# Recognizing a Campylobacter acyl carrier protein with an antibody Fv

The antibody covers a surface of the Campylobacter acyl carrier protein formed by a helix and its neighbouring loops. The helix presents phenylalanine, leucine and methionine side chains, with a serine at one end and a glutamate toward the other.

Target sequence: MQEITEILQSVRGDIDFTNATNLVSDGIITSFDILQIVMKLEEEFDIEIEPQYIEPENFNSAKAIKEMIEKLKNAN

Starting Fv: VH: QVQLVQSGAEVKKPGASVKVSCKAFGYTFTDHIMHWVRQAPGQGLEWVGWILPRAGRTNYAQKFQGRVTMTRDTSISTAYMELSRLRSDDTAVYYCARMSNRYDPFDIWGQGTMVTVSS VL: DIQMTQSPSSVSASVGDRVTIACRASESIGNNLNWYQQRPGKAPQLLIYAASNLESGVPSRFSGSGSGTDFTLTINSLQPEDFATYYCQQLQDLTATFGGGTKLEIK

Modelled complex:
């Protein structure tokens, strides 16, 4: 969780991600932000985030992002 | 001044490939998604795909999957679109367009590159 | 895939007229709807972003409205330079889809 929050803040240092929700749904982060976040997550966790996972349900909060990453890591 | 300058018109035979270039000026090339859009004569706009220049990550419209390749050279701020196995209905003007980071519209467009596919 | 339906496909109008062009999305896209003007032989130009925001340099006779699935572009008091083709466009889920276009012709 702290690793994920650090990645998010590296892309958008102006946002407190601790309890933020609806990040995508409310336009708080942009499409460019999402792709930068995806690349940093892939590098940090040594995973591949396929396009089908790049959706609001998975990116609307730090918790949702963590759950997505754990799902992807456990698929091995 | 912010602008996108594309390579010149191309005439190709069916079965060949074409590679169109798009050079960015006046902004940080790696900070914006670059889109490609085509327009057949007398027809509407058709999205081809995008590239994220920093990483080279791409996403293509299903229609073009397997025939299109988008690349870039960040040292010269240039994006490329290559379309293979050309056929006559690929005849179109091909545009590059920068995606704005303010709500994601295409705010800067290249002048277009006419690609004509004929026997 | 989100489909964008534009109507009418063409409209004939006179200088000074008011014209409204409609765009409908197959599912809700919030306000993620952009409008472009394309004059013959030219690249498209951004008019309106996020449904209702005028791009810098666009005359105030242009306005956009709507949210969800139904959007309109309105041109008040048409000028000769407004005779062009207009496209709506969505970009939700990093996949762009354009409407079929509305050709605005002089009557």
């Amino acid at each position: 969780m702290q690793e994920i929050t650090e990645i998010l803040q590296s892309v958008r240092g102006d946002i407190d991600f601790t309890n933020a929700t609806n990040l995508v749904s409310d336009g708080i982060i942009t499409s460019f932000d999402i792709l930068q976040i995806v690349m940093k997550l892939e590098e940090e966790f040594d995973i591949e985030i396929e396009p089908q996972y790049i959706e609001p349900e998975n990116f609307n909060s730090a918790k949702a992002i963590k759950e997505m990453i754990e799902k992807l890591k456990n698929a091995n | 001044q912010v602008q996108l300058v594309q390579s010149g018109a191309e005439v190709k035979k069916p079965g060949a490939s074409v590679k169109v270039s798009c050079k960015a000026f006046g902004y940080t090339f790696t900070d914006h998604i670059m889109h490609w859009v085509r327009q057949a004569p007398g027809q509407g706009l058709e999205w081809v795909g995008w590239i994220l220049p920093r990483a080279g990550r791409t996403n293509y419209a299903q229609k073009f999957q397997g025939r299109v390749t988008m690349t870039r050279d960040t040292s010269i701020s240039t994006a490329y679109m290559e379309l293979s196995r050309l056929r006559s209905d690929d005849t179109a003007v091909y545009y590059c367009a920068r995606m704005s980071n303010r709500y994601d519209p295409f705010d800067i467009w290249g002048q277009g590159t006419m690609v004509t596919v004929s026997s | 895939d989100i489909q964008m339906t534009q109507s009418p496909s063409s409209v004939s109008a006179s200088v000074g007229d008011r014209v409204t062009i409609a765009c409908r999305a197959s599912e809700s896209i919030g306000n993620n709807l952009n409008w472009y003007q394309q004059r013959p032989g030219k690249a498209p130009q951004l008019l309106i972003y996020a449904a209702s925001n005028l791009e810098s340099g666009v005359p105030s006779r242009f306005s956009g409205s709507g949210s969800g699935t139904d959007f309109t572009l309105t041109i008040n008091s048409l000028q000769p330079e407004d005779f062009a083709t207009y496209y709506c466009q969505q970009l939700q889920d990093l996949t762009a889809t354009f409407g079929g276009g509305t050709k605005l012709e002089i009557k």

Every structure here is a computed model, and every binding outcome is a prediction drawn from such models. Numbering runs sequentially along each chain, not by an antibody scheme.

At the outset, heavy-chain I33, W50, L52 and A55 cover target F32, L35 and M39, while light-chain L94 lies against target S31, L35 and I54. Each step modifies the reference, the best design so far, and is judged against it.

## Step 1: heavy-chain R57->F + D104->Y

The R57->F + D104->Y variant is predicted to bind worse and is dropped. In the reference, heavy-chain R57 forms a salt bridge with target E42 and a hydrogen bond to the target I49 backbone, while heavy-chain D104 hydrogen-bonds to target S31. The variant cannot be placed reliably. The aromatic rings probably forfeit these polar interactions, though the two effects cannot be separated.

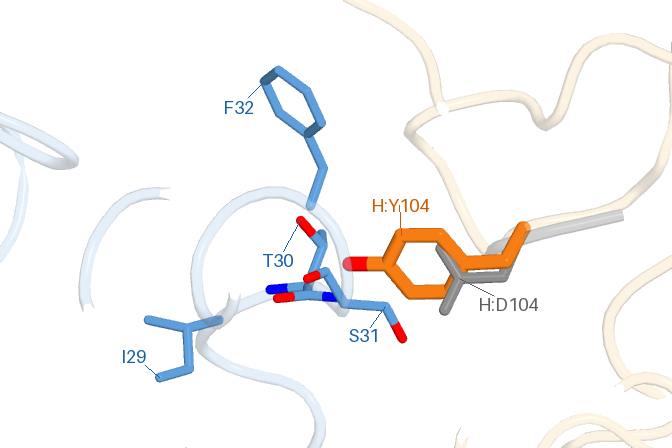
Heavy-chain D104->Y is overlaid on the earlier pose, with the old side chain gray, the new one orange and target I29, T30, S31 and F32 blue. Dashes in these pictures mark polar contacts in a single prediction; the text follows the consensus of the predictions, so the two can differ.

## Step 2: light-chain N32->R + T95->K

N32->R + T95->K appears to improve predicted binding greatly, and the variant becomes the reference. Neither original residue holds a steady contact. The new R32, in CDR-L1, only grazes target V24 and S31, and K95, in CDR-L3, makes no lasting contact. Elsewhere, heavy-chain Y103 gains packing against target G27, and heavy-chain D104 against target S31. Added positive charge may suit this acidic target, but neither substitution can be credited alone.

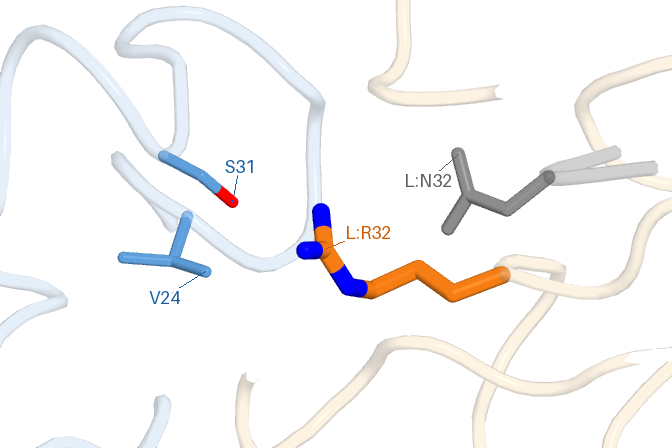
Light-chain N32->R is shown with target V24 and S31.

## Step 3: light-chain R32->Y + Q92->Y

As long as R32->Y + Q92->Y is included, the binder is expected to fall far short of the reference, so the pair is discarded. Light-chain Y32 packs against target V24 and S25 and hydrogen-bonds to the V24 backbone. Light-chain Y92 rests on target P56, as glutamine does, while heavy-chain M99 loses contact with target S31. That loss, or the removal of a positive charge, may outweigh the added contacts.

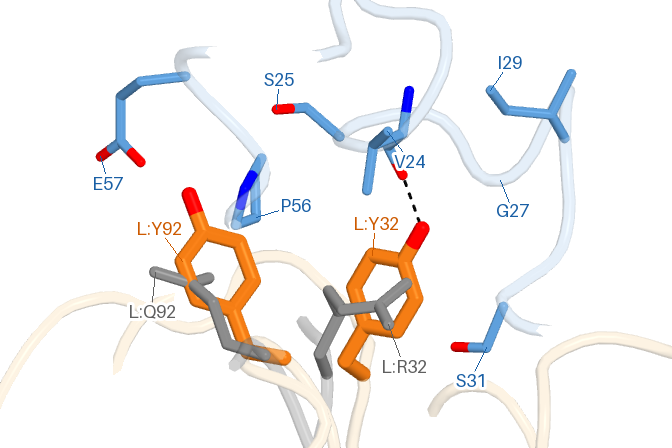
Light-chain R32->Y + Q92->Y is shown with target residues including V24, S25, S31 and P56.

## Step 4: light-chain Q92->E

Consider Q92->E. Relative to the reference, predicted affinity is lowered, and glutamine stays. This CDR-L3 position gives up its packing against target P56, although light-chain D93 gains contact with target E55. Another carboxylate near an acidic target loop may be unfavorable in this setting.

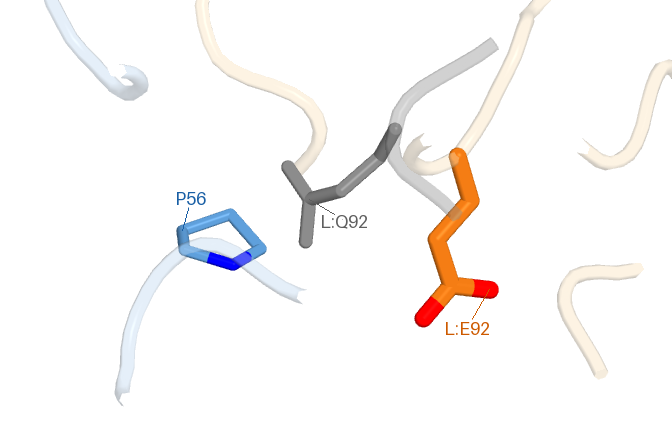
Light-chain Q92->E is shown with target P56.

## Step 5: light-chain Q92->E + K95->Y

In silico, the affinity of the Q92->E + K95->Y variant is on par with the reference, which stands. Light-chain E92 leaves target P56 for a faint contact with target S31, and light-chain Y95 brushes target F32. The pose shifts: heavy-chain H35 and W50 meet target F32, and heavy-chain R54 meets target M39, while heavy-chain I33 loses target S31 and L35, and heavy-chain L52 loses target F32. The gains and losses plausibly cancel.

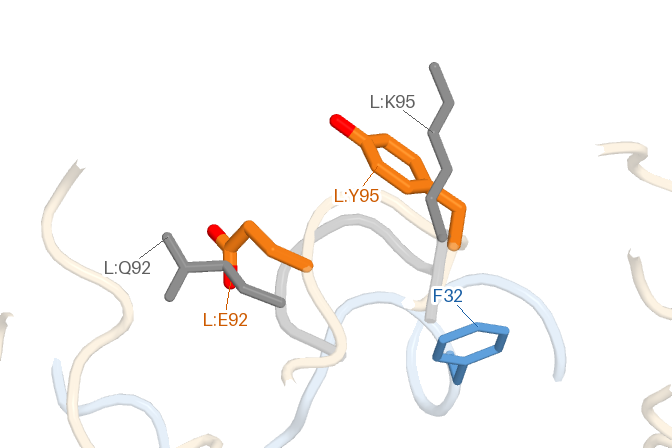
Light-chain Q92->E + K95->Y is shown with target F32, the old binder overlaid on the new pose.

## Step 6: heavy-chain D31->Y

The D31->Y variant is predicted to bind far worse and is dropped. Heavy-chain D31, in CDR-H1, only skims target F32. An aromatic neighbour might seem a good match for phenylalanine, yet the variant finds no dependable pose. So marginal a contact does not explain the loss.

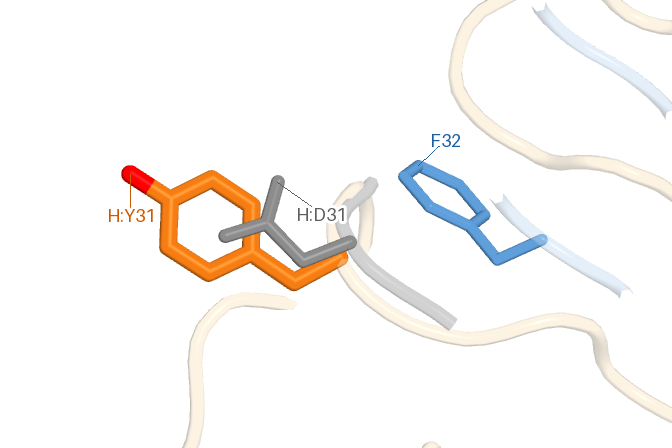
Heavy-chain D31->Y is overlaid on the earlier pose beside target F32.

## Step 7: heavy-chain L52->A + light-chain N31->P

L52->A + N31->P appears to impair predicted binding severely and is not kept. Heavy-chain L52, in CDR-H2, lies against target F32, L35 and M39, whereas light-chain N31 hardly reaches target S25. The variant's placement is uncertain. Alanine probably leaves the hydrophobic patch poorly covered, and proline may also distort CDR-L1.

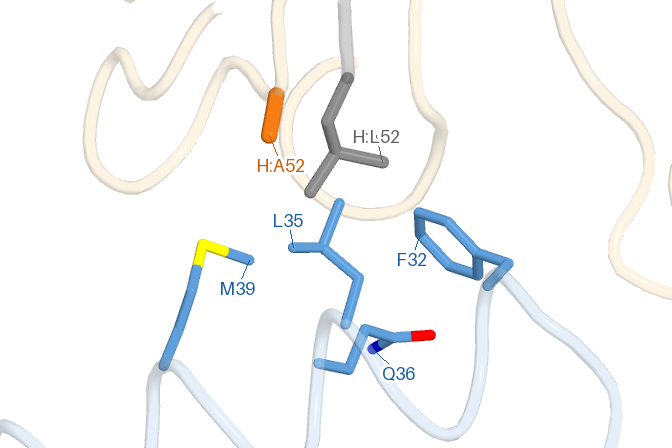
Heavy-chain L52->A is shown with target F32, L35, Q36 and M39.

## Step 8: heavy-chain D31->S

With D31->S included, the binder is expected to underperform the reference by a wide margin, so aspartate stays. Both side chains make only glancing contact with target F32, which leaves the result unexplained. Aspartate may help shape the loop or its local electrostatics.

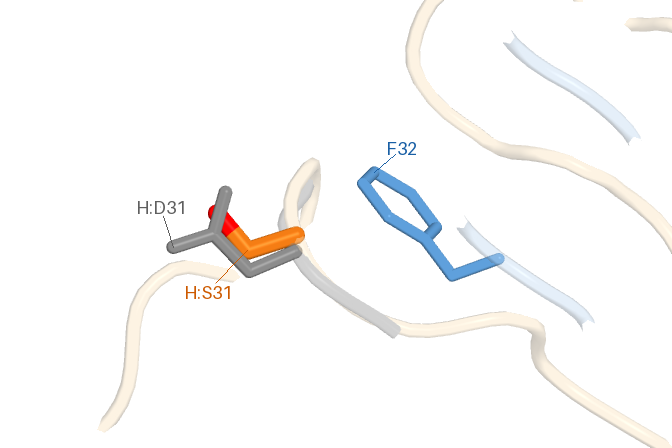
Heavy-chain D31->S is shown with target F32.

## Step 9: heavy-chain I33->L

Consider I33->L. Computed affinity is lowered, and the reference stands. Isoleucine at this CDR-H1 position touches target S31, F32 and L35, but leucine retains only L35. Because the two are isomers of similar hydrophobicity, the loss points to shape: branching close to the backbone seems to fit the start of the target helix better.

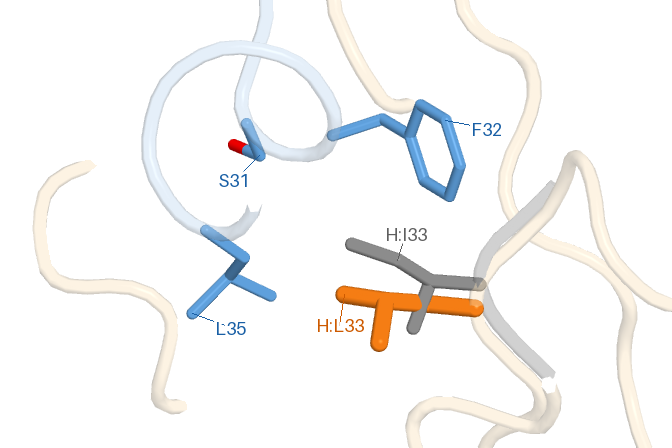
Heavy-chain I33->L is shown with target S31, F32 and L35.

## Step 10: heavy-chain D31->V + light-chain Q92->I

In silico, the affinity of the D31->V + Q92->I variant declines sharply, and it is set aside. In the reference, heavy-chain D31 grazes target F32 and light-chain Q92 rests on target P56. With both made hydrophobic, no reliable pose emerges. The result agrees with the earlier sensitivity of heavy-chain position 31, although the isoleucine may contribute.

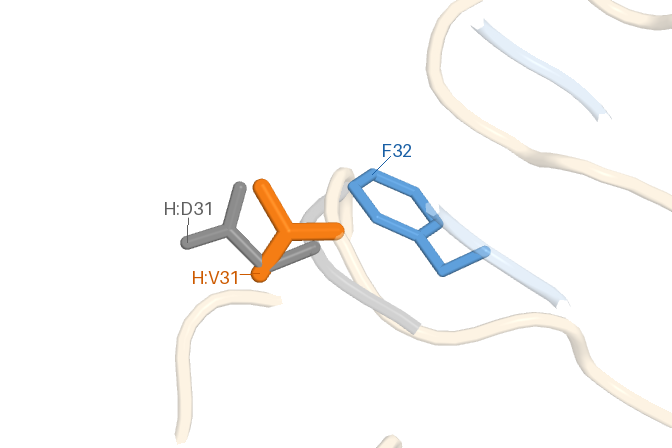
Heavy-chain D31->V is overlaid on the earlier pose beside target F32.

## Step 11: light-chain D93->S

The D93->S variant is predicted to bind better and becomes the reference. Aspartate at this CDR-L3 position scarcely touches target I54, whereas serine hydrogen-bonds to its backbone. Heavy-chain R54 also gains packing against target F32, while heavy-chain M99 loses target S31. The small hydroxyl likely helps by supplying a hydrogen bond while removing a negative charge near target E55.

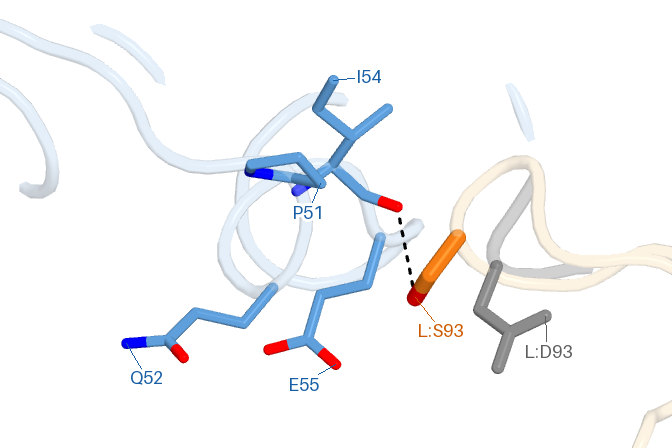
Light-chain D93->S is shown with target P51, Q52, I54 and E55.

## Step 12: heavy-chain D31->Y + light-chain S93->A

D31->Y + S93->A appears to impair modelled binding and is dropped. Light-chain A93 packs against target E55 but lacks the hydroxyl for the bond to target I54. Heavy-chain Y31 still only brushes target F32, and heavy-chain R54 loses its contact there. Since D31->Y is harmful alone in step 6, the decline cannot be assigned simply to the missing hydrogen bond.

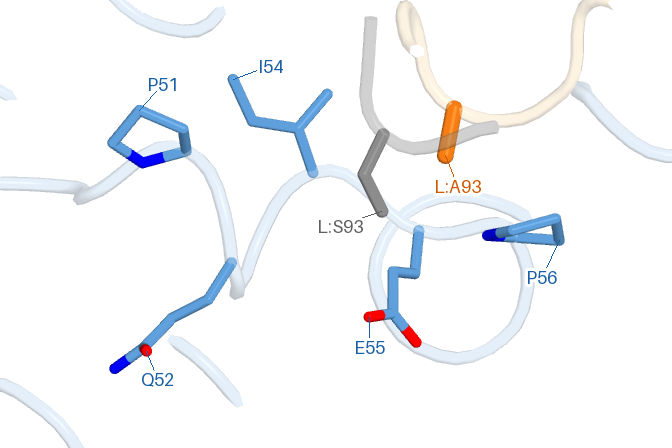
Light-chain S93->A is shown with target P51, Q52, I54, E55 and P56.

## Step 13: heavy-chain D31->W + L52->H

As long as D31->W + L52->H is included, the binder is expected to trail the reference badly, and neither substitution is kept. The variant has no trustworthy pose. Polar histidine probably replaces leucine poorly against target F32, L35 and M39, while tryptophan removes the sensitive aspartate at the edge of that patch. Either could account for the loss.

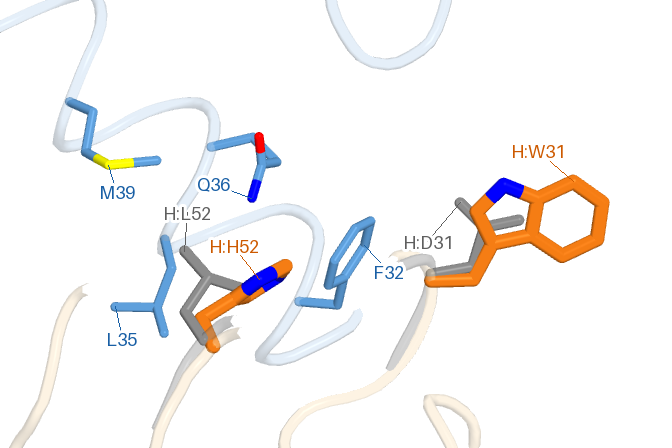
Heavy-chain D31->W + L52->H is overlaid on the earlier pose with target F32, L35, Q36 and M39.

## Step 14: heavy-chain R54->Q + light-chain Q92->E

Consider R54->Q + Q92->E. Predicted affinity is raised, and this variant becomes the reference. Heavy-chain position 54, in CDR-H2, trades packing against target F32 for a hydrogen bond to target Q36, a natural pairing of amides. Light-chain Q92 has no steady contact by this stage, and E92 now rests on target P56. Because Q92->E alone loses in step 4, either the new glutamine drives the gain or glutamate fits better once its neighbour, light-chain D93, has become serine.

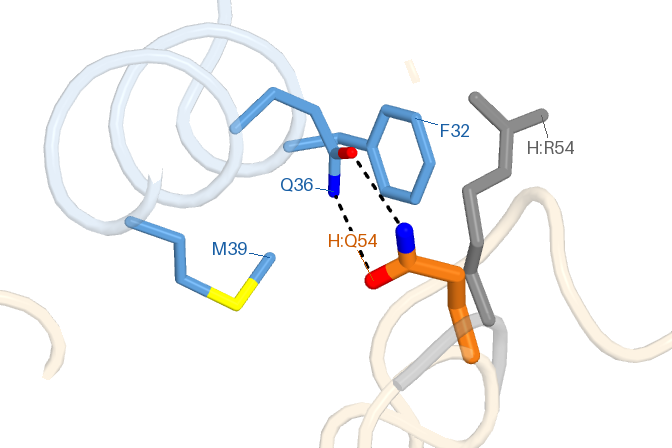
Heavy-chain R54->Q is shown with target F32, Q36 and M39.

## Step 15: heavy-chain R57->N + light-chain R32->K

In silico, the affinity of the R57->N + R32->K variant declines, and both arginines stay. Short, neutral heavy-chain N57 loses the salt bridge to target E42 and the hydrogen bond to the target I49 backbone. Light-chain R32 has no steady contact in this reference, whereas K32 packs against target V24 and S25 and bonds to the V24 backbone. These gains apparently fail to repay the lost heavy-chain interactions.

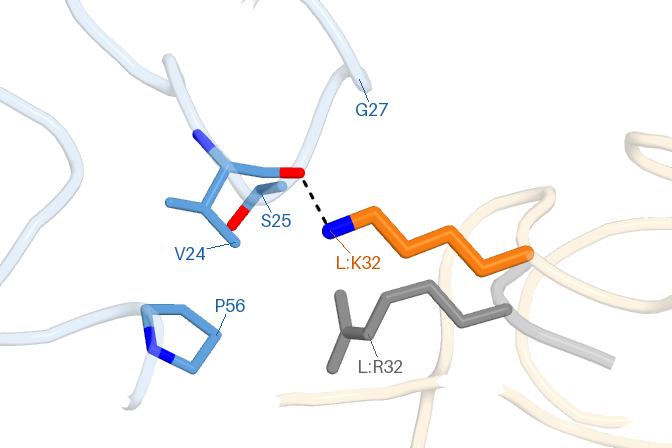
Light-chain R32->K is shown with target V24, S25, G27 and P56.

## Step 16: light-chain S93->D + L94->M

S93->D + L94->M appears to have little effect on predicted binding, and the reference stands. Light-chain M94 covers target S31 and L35 as leucine does. Light-chain D93 exchanges the backbone hydrogen bond for packing against target I54 and E55, bringing like charges together, and light-chain E92 loses target P56. Step 11 would suggest a penalty. Methionine may compensate, but the contacts do not show how.

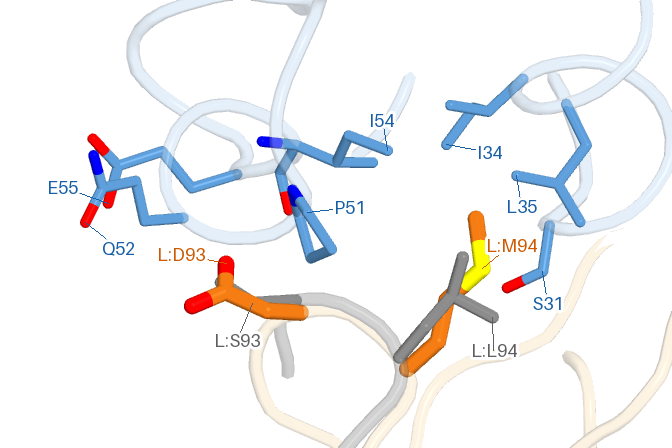
Light-chain S93->D + L94->M is shown with target residues including S31, L35, I54 and E55.

## Step 17: heavy-chain L52->V

With L52->V included, the binder is expected to fall far below the reference, so leucine stays. Valine only grazes target F32 and L35 and no longer reaches target M39, and heavy-chain Y103 loses target G27. Valine is hydrophobic but one carbon shorter, so this isolated substitution suggests that the patch demands reach as well as nonpolar character.

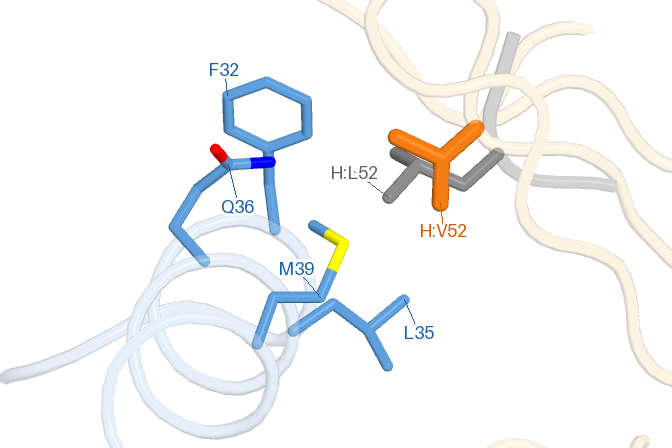
Heavy-chain L52->V is shown with target F32, L35, Q36 and M39.

## Step 18: heavy-chain D31->E + light-chain L94->G

Consider D31->E + L94->G. Modelled affinity is lowered, and the pair is dropped. Heavy-chain E31 keeps the charge and the faint contact with target F32. Light-chain G94 surrenders the packing against target S31 and L35 and merely skims target I54, while light-chain S93 loses its hydrogen bond. Glycine may leave a gap and loosen CDR-L3, though a cost from D31->E cannot be excluded.

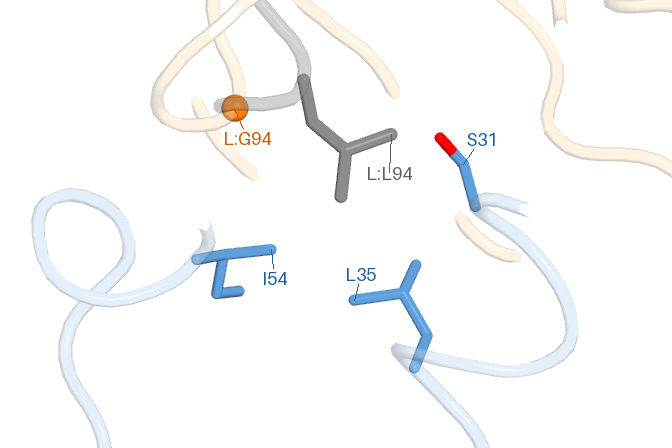
Light-chain L94->G is shown with target S31, L35 and I54.

## The resulting design

The best design is the one from step 14, carrying heavy-chain R54->Q and light-chain N32->R + Q92->E + D93->S + T95->K. It is predicted to bind far better than the starting Fv, and its interface is modelled with confidence.

Final Fv: VH: QVQLVQSGAEVKKPGASVKVSCKAFGYTFTDHIMHWVRQAPGQGLEWVGWILPQAGRTNYAQKFQGRVTMTRDTSISTAYMELSRLRSDDTAVYYCARMSNRYDPFDIWGQGTMVTVSS VL: DIQMTQSPSSVSASVGDRVTIACRASESIGNRLNWYQQRPGKAPQLLIYAASNLESGVPSRFSGSGSGTDFTLTINSLQPEDFATYYCQQLESLKATFGGGTKLEIK

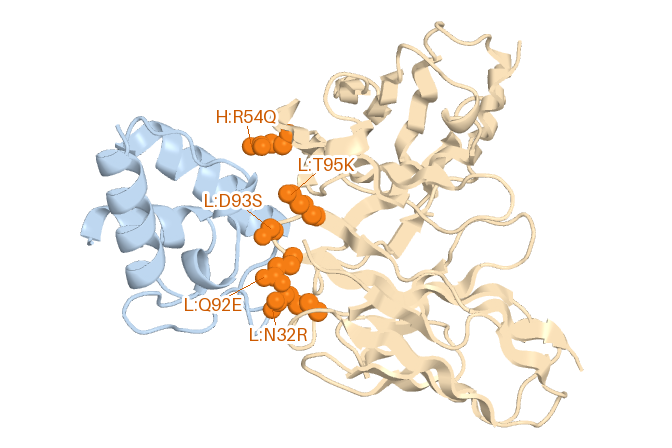
The final complex is shown with the target pale blue, the binder pale orange and the side chains that differ from the start as orange spheres.

## What this target wants from a binder

The predictions favor closely fitted hydrophobic side chains over target F32, L35 and M39. Heavy-chain L52 and I33 are the clearest cases, since even conservative replacements lose. Heavy-chain W50 and A55 add to the cover, and light-chain position 94 appears to suit a sizeable nonpolar residue such as leucine or methionine.

Around this core, the predictions favor matched polar partners: heavy-chain R57 for target E42 and the I49 backbone, heavy-chain D104 for target S31, heavy-chain Q54 for target Q36, and light-chain S93 for the target I54 backbone. Of these, only the serine is tested alone. Light-chain R32 and K95 are favored as a pair, perhaps for their charge, while the value of light-chain E92 may depend on its neighbours.

The models argue against shortening heavy-chain L52, changing the branching of heavy-chain I33, or giving up the polar anchors for aromatic bulk. They also argue for keeping heavy-chain D31: although it hardly touches the target, every variant that replaces it is predicted to bind worse.